Substitutions in a minibinder against an archaeal JAB domain-containing protein

Target (possibly one domain of the protein): MNNYINYYNSHLTMQLIKKIGNWLKHVFELEKFDYEKIVIEKEVVDGILELAQMTSPKEFIAFLEGRQRKKVLRIYGLAYQEYFANEHSTLSKINFPITSRIVGSVHSHPGPSNKPSGADLRFFSKRGMVHLIIKSPYREKDIQAYDIKGNKIVFEVVG

Starting minibinder, 81 residues: MSEEERKRDKEAMRILKFANRILRMMRRNAPKSEVIEAIEEFLRLAKSFKSRTAKADKEMADKFGEGIRLFEELLREVRAQ

Structure prediction before any mutation:
């Protein structure tokens, strides 16, 4: 005698669950980004410059809020929290807003190069779709953008 | 982005996370009555959001329209079992 009932195991129900999962990926934009152009709001750029100057010579890391519409990835927000280090935080008050669309990261190098290290490349491959590195002396032209494979990409500043 | 766009995005994300919770409930074989209630609540939230968003962000409203259709089909299937 079988006392187990799986209410949701019919072929049609499982197909619908799969379709909804794909829909969620589409709306969350969790599938591979296919942007051709990156646009960064001026306010975000200014925030990156300020954080780099304030924290120098320490490296900072922050996260980029953005959204792709058609082929344009727009970066419109910058999330910085003092406790973003790799430590698990049980009582830290550092949280991303639960509804933020994080699309990538930015971090600083206190020296003259914004080339990614091996550790940076491993981090890039696991997170987000775009990564910025800013080098000393922390001007807009010192920012270089990279894709998840570490290839250089260009961006425009708007605003 | 404008503050209004950010608020819309946050609301959209909350609703989408609720949709994902429904799928987890079903994978864990939750009681049908609980799944039905959850789907009905998702549909209320999603339809309201789609309606309020249609002028300001047609692309987002259309995406929610697709999800609404899929969950309406799912609701019918769950009720029929």
């Amino acid at each position: 005698m079988n006392n187990y009932i799986n209410y949701y195991n019919s072929h049609l129900t499982m197909q619908l669950i799969k379709k909804i999962g794909n829909w969620l990926k589409h709306v969350f934009e969790l599938e591979k980004f296919d942007y051709e152009k990156i646009v960064i709001e001026k306010e975000v750029v200014d925030g990156i410059l300020e954080l780099a100057q304030m924290t120098s010579p320490k490296e900072f890391i922050a996260f980029l809020e953005g959204r792709q519409r058609k082929k344009v990835l727009r970066i419109y927000g910058l999330a910085y929290q003092e406790y973003f280090a790799n430590e698990h935080s049980t009582l830290s008050k550092i949280n991303f807003p639960i509804t933020s669309r994080i699309v990538g990261s930015v971090h600083s190098h206190p020296g003259p190069s914004n080339k990614p290290s091996g550790a940076d490349l491993r981090f890039f491959s696991k997170r987000g779709m775009v990564h910025l590195i800013i080098k000393s002396p922390y001007r807009e032209k010192d920012i270089q953008a990279y894709d998840i494979k570490g290839n250089k990409i260009v961006f425009e500043v708007v605003g | 982005m404008s503050e209004e766009e950010r608020k819309r995005d946050k609301e959209a994300m909350r609703i989408l996370k609720f949709a994902n919770r429904i799928l987890r409930m079903m994978r864990r074989n939750a009681p049908k009555s609980e799944v039905i209630e959850a789907i009905e609540e998702f549909l209320r939230l999603a339809k309201s959001f789609k309606s309020r968003t249609a002028k300001a962000d047609k692309e987002m409203a259309d995406k929610f329209g697709e999800g609404i259709r899929l969950f309406e089909e799912l609701l019918r299937e769950v009720r029929a079992q």

The site combined a largely hydrophobic helical face (target L16, I20, W23, L24, V27 and F28) with charged strands and loops (target E41, E65, R67, R69 and R101). Binder helices 1 and 3 made most of the contacts. All structures and changes in binding were computed, and none was checked by experiment.

Each candidate was made from, and compared with, the baseline, meaning the best design so far. Residues belong to the binder unless marked as the target's.

1. F42→Y, G67→M and E73→M weakened predicted binding. In helix 3, M67 reached target I20, W23 and L24, but Y42 in helix 2 lost contact with target W23, as did the backbone hydrogen bond from K63. Bulk replacing glycine may have disturbed the fit around that tryptophan.

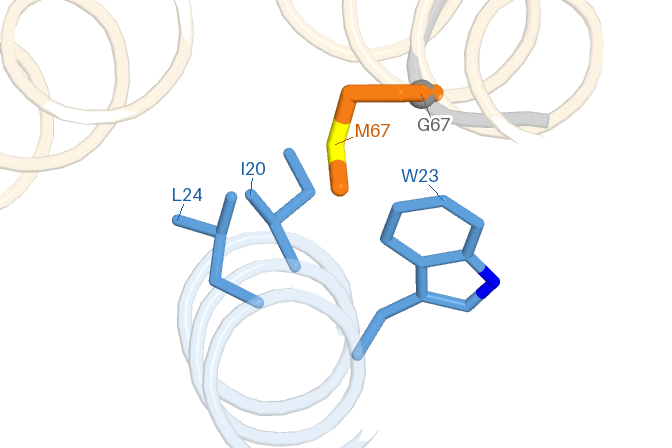
G67→M beside target I20, W23 and L24, with the old residue gray, the new one orange and target residues blue. Throughout, dashed lines are the polar contacts of just the one model drawn; only those that persist from model to model count as bonds in the text.

2. L70→D and E77→K had a negative predicted effect. L70 had lain against target K19, I20 and W23. Aspartate formed a salt bridge with the lysine but left the tryptophan, probably a poor trade on a hydrophobic face. K77 kept the contacts of E77.

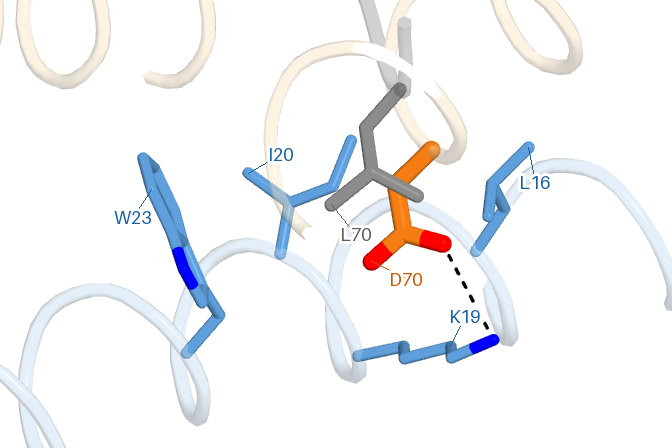
L70→D with target L16, K19, I20 and W23.

3. K10→N, M13→V and M26→I left predicted binding about the same, and the baseline stayed. In helix 1, N10 lost target T99, while V13 only grazed target F28, where methionine had also reached target T99 and R101. Those contacts seemed dispensable in this pose.

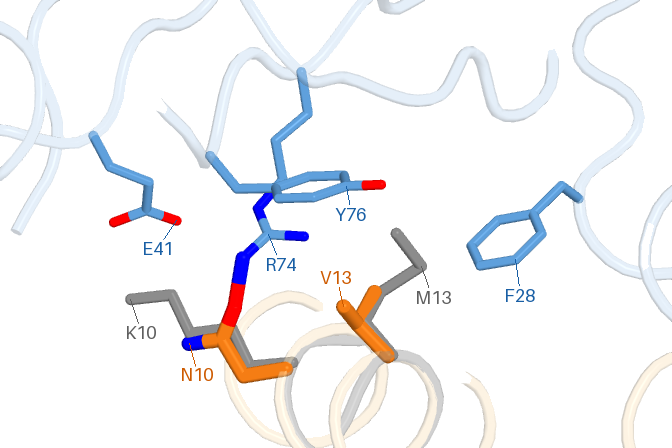
M13→V and K10→N with target F28, E41, R74 and Y76.

4. With E73→D and Q81→E, the predicted effect was neutral, and neither was kept. D73 still rested on target L16, and E81 preserved the terminal hydrogen bonds to target S10 and T13, whose hydroxyls can pair with an amide or a carboxylate.

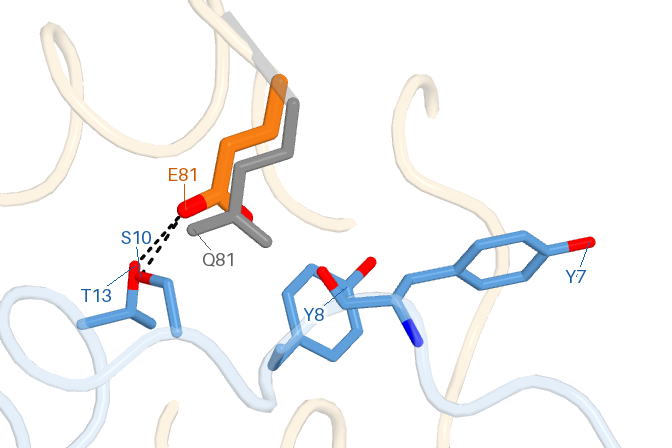
Q81→E with target Y7, Y8, S10 and T13.

5. L16→G and E77→D made little difference to predicted binding and were set aside. Glycine gave up most of leucine's packing against target W23, L24, V27 and F28. D77 added a hydrogen bond to target T13, which may have compensated.

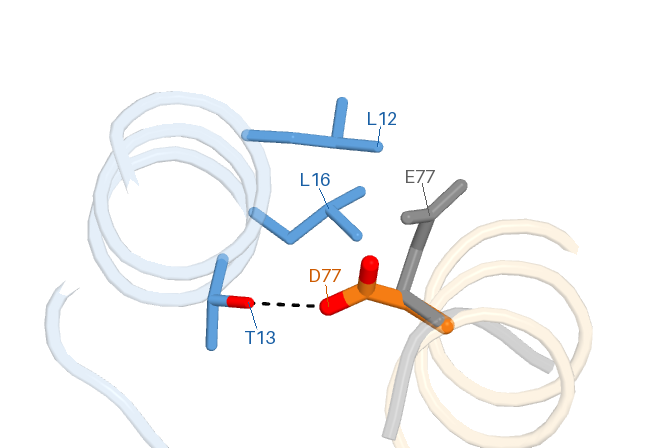
E77→D with target L12, T13 and L16.

6. The candidate with L16→A and K63→H was about as likely to bind, by the model, and did not replace the baseline. A16 still touched target V27 and F28. H63 exchanged a salt bridge to target E29 for further hydrogen bonding and packing with target W23. Again, leucine at position 16 appeared replaceable.

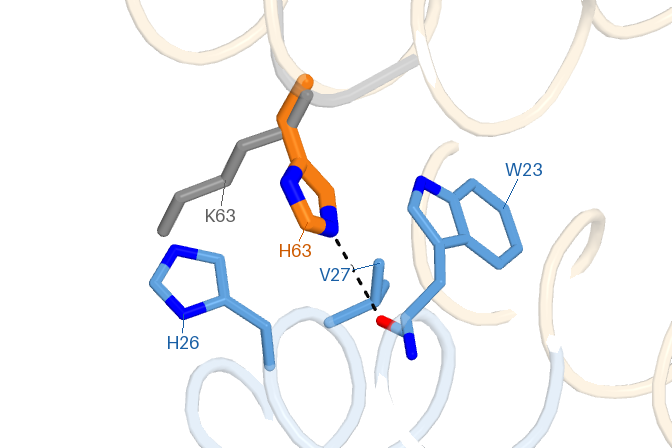
K63→H with target W23, H26 and V27.

7. M26→I and A30→M were neutral in predicted effect and were dropped. Isoleucine covered target Y8 and I17 as methionine had. Loop position 30 hydrogen-bonded to target Y8 through its backbone, which plausibly made the side chain unimportant.

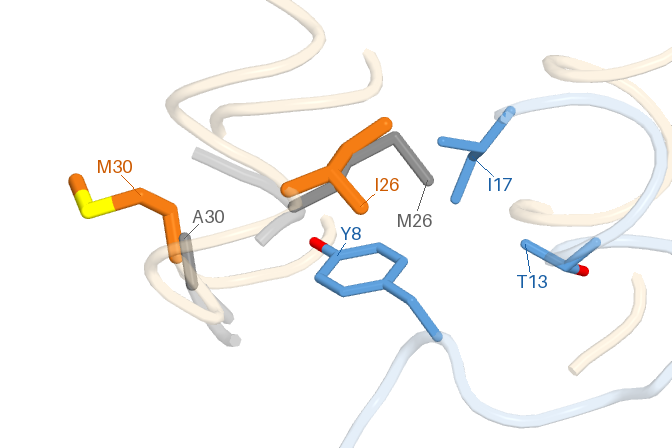
M26→I and A30→M with target Y8, T13 and I17.

8. V35→Y and M60→E strengthened predicted binding, and both entered the baseline. M60 in helix 3 had only brushed the target, whereas glutamate formed salt bridges with target R67 and R69. The pose shifted, D9 also paired with target R69, and position 35 lost target Y8. Matching the arginines' charge was the likeliest explanation, although neither substitution was tested alone.

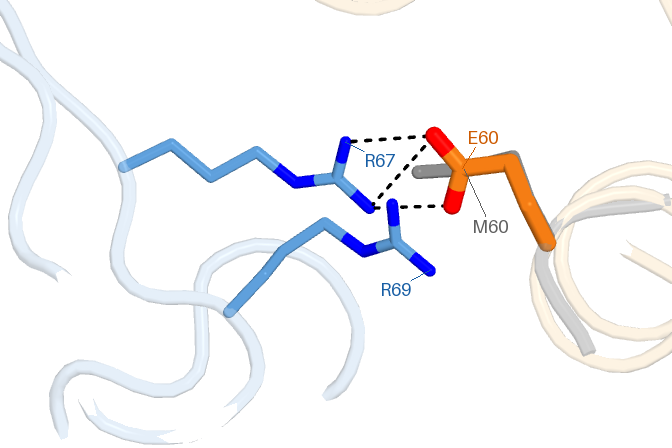
M60→E with target R67 and R69.

9. After D9→A, K63→Y and E73→L, predicted binding was weaker. Alanine removed salt bridges to target R69 and R74, and tyrosine removed the one to target E29. The binder shifted and gained packing on target W23, L24 and F28, apparently too little to replace the charge pairs.

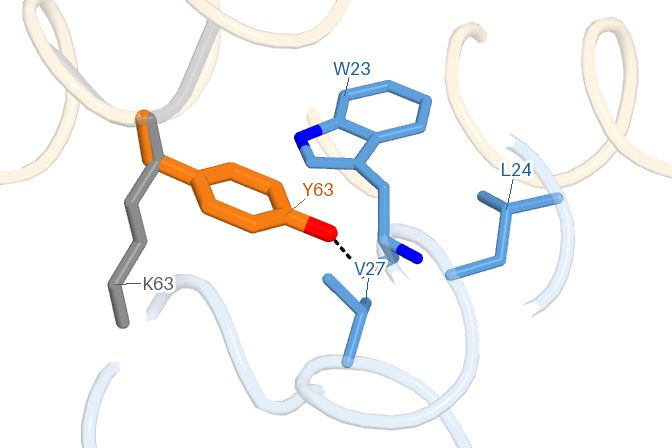
K63→Y with target W23, L24 and V27.

10. The predicted effect of F42→Y and F71→L was negative. The added hydroxyl at position 42 again came with looser contact to target W23, while the smaller L71 still met target I20. The pose moved, breaking salt bridges from R6 to target E41 and from D9 to target R69, so the phenylalanines may have helped position the helices.

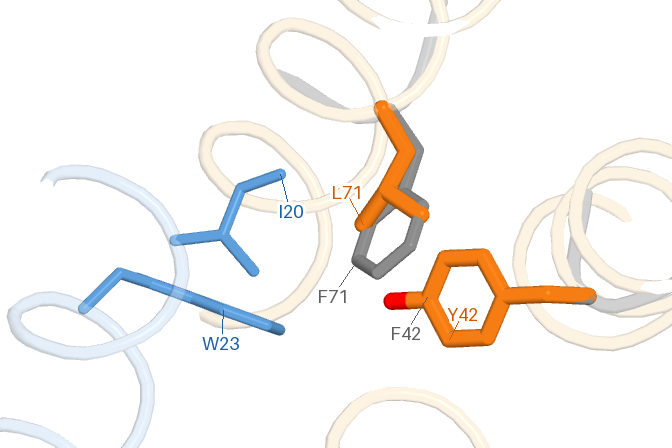
F71→L and F42→Y with target I20 and W23.

11. M1→D, N20→H and R24→E made the design more likely to bind, by the model, and it became the baseline. N20 in helix 1 had hydrogen-bonded to target S100, whereas the histidine ring nestled among target L24, F28, S100 and R101. E24 made no lasting contact but removed a positive charge near target R101, and D1 lost contact with target R74. Both fuller packing and reduced repulsion could have contributed.

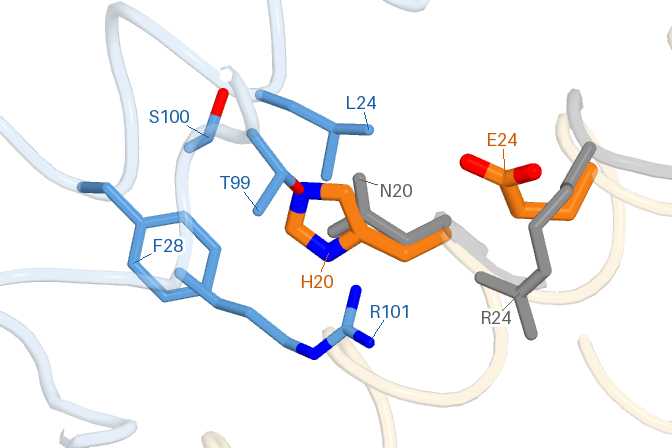
N20→H and R24→E with target L24, F28, T99, S100 and R101.

12. Predicted binding was much weaker with A12→E, F42→S and G67→I. E12 gained salt bridges to target R67 and R69, and I67 pressed against target I20 and W23. However, the binder moved, and K10 lost target E41 and Y76. Shrinking position 42 while enlarging position 67 may have distorted the helical bundle.

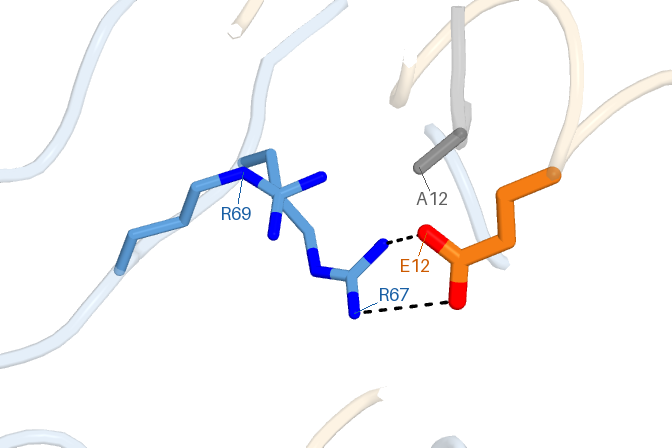
A12→E with target R67 and R69.

13. Y35→R and Q81→R had a strongly negative predicted effect. R81 lost the hydrogen bonds to target S10 and T13 that both glutamine and glutamate had made. Elsewhere, H20 left target F28, and D57 lost its salt bridge to target K70. Position 35 had no stable target contact before or after, so its part remained unexplained.

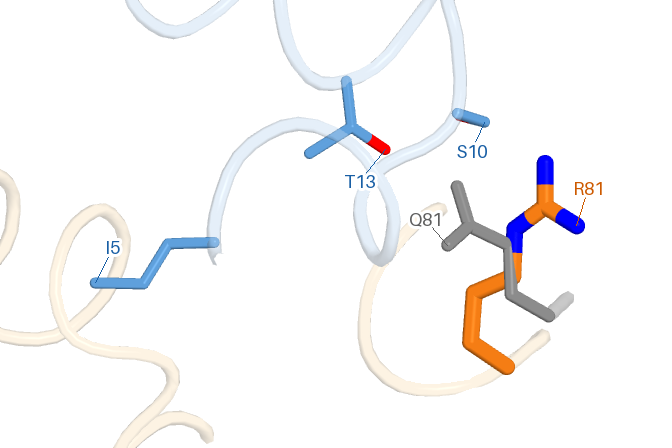
Q81→R with target I5, S10 and T13.

14. With H20→L, M26→A and Y35→L, the candidate was far less likely to bind, by the model. L20 retained only target L24 among histidine's partners, and A26 scarcely reached target I17. New contact between L35 and target Y8 apparently could not offset the thinner packing along helix 1.

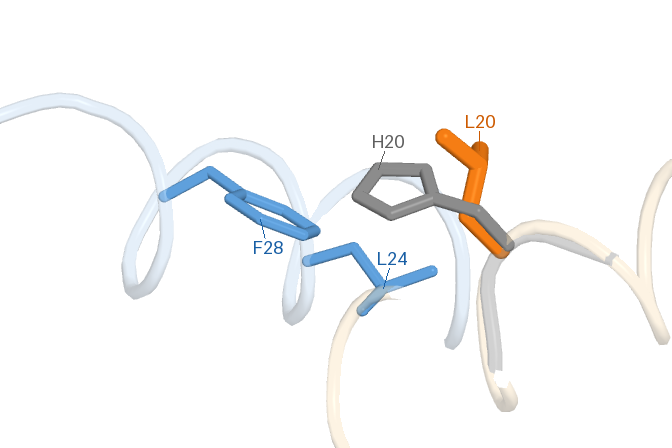
H20→L with target L24 and F28.

15. A30→V, L70→V and F71→Y gave weaker predicted binding. Like aspartate earlier, the shorter V70 fell away from target W23. Y71 picked up that tryptophan, but L74 lost target I20, suggesting a poorer fit of helix 3. V30 merely skimmed target Y4.

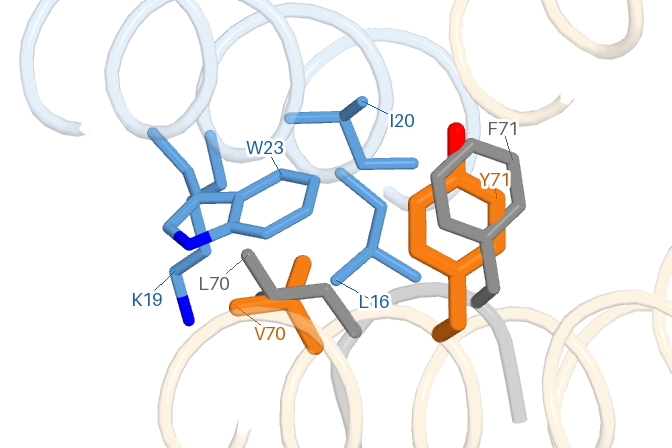
L70→V and F71→Y with target L16, K19, I20 and W23.

16. A19→R, N29→H and E77→A greatly weakened predicted binding. A19 had sat near target W23 and L24, where a long, charged side chain was probably hard to accommodate. A77 lost most of its packing against target L12 and L16. Although H29 reached target Y4, the pose shifted, separating R6 from target E41 and D9 from target R69.

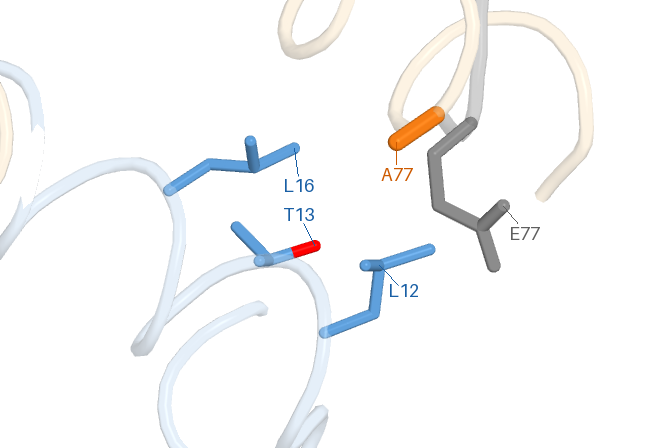
E77→A with target L12, T13 and L16.

17. For K10→Q and E77→R, the predicted effect was negative. K10 had formed salt bridges with target E41 and E43 and leaned on target Y76, while glutamine offered only a hydrogen bond to target E41. Those bridges were absent from the starting pose, perhaps explaining why candidate 3 tolerated losing the lysine. R77 also lost target L16.

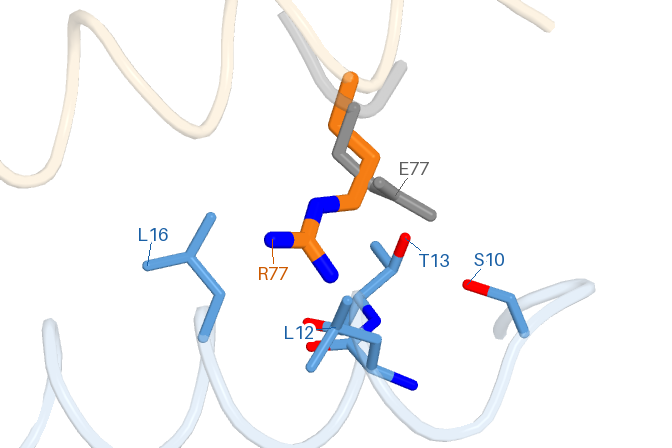
E77→R with target S10, L12, T13 and L16.

The best design was candidate 11, carrying M1→D, N20→H, R24→E, V35→Y and M60→E. Its predicted binding was much stronger than that of the start, and its interface was modelled with confidence.

Final sequence: DSEEERKRDKEAMRILKFAHRILEMMRRNAPKSEYIEAIEEFLRLAKSFKSRTAKADKEEADKFGEGIRLFEELLREVRAQ

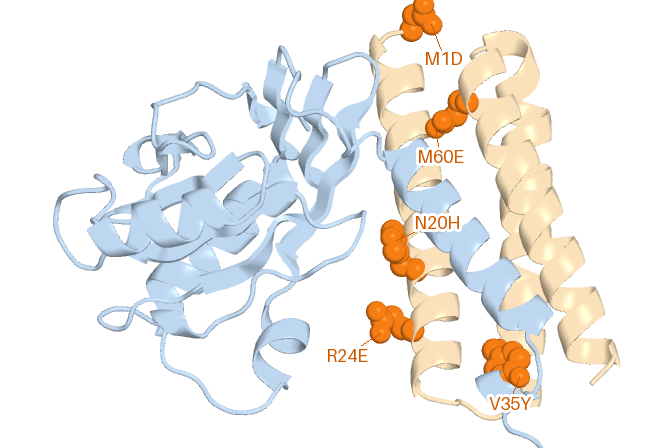
The final complex, with the target pale blue, the binder pale orange and the side chains that differ from the start as orange spheres.

The predictions favored a binder that matched both parts of the site, although substitutions always came in groups, so individual roles were inferred. On the charged part, they favored acidic D9, D57 and E60 facing target R67, R69, K70 and R74, and basic R6 and K10 facing the patch of target E41 and E43. Near target R101, they favored histidine at position 20 and no positive charge at position 24.

Along the target's helical face, the predictions favored hydrophobic L70, F71 and L74, an acidic residue at position 77, methionine or isoleucine at position 26, and glutamine or glutamate at position 81 to pair with target S10 and T13. They argued against bulk at positions 19 and 67, replacing F42, and shortening L70. An added salt bridge or hydrophobic contact was not enough to strengthen predicted binding when it came with those changes.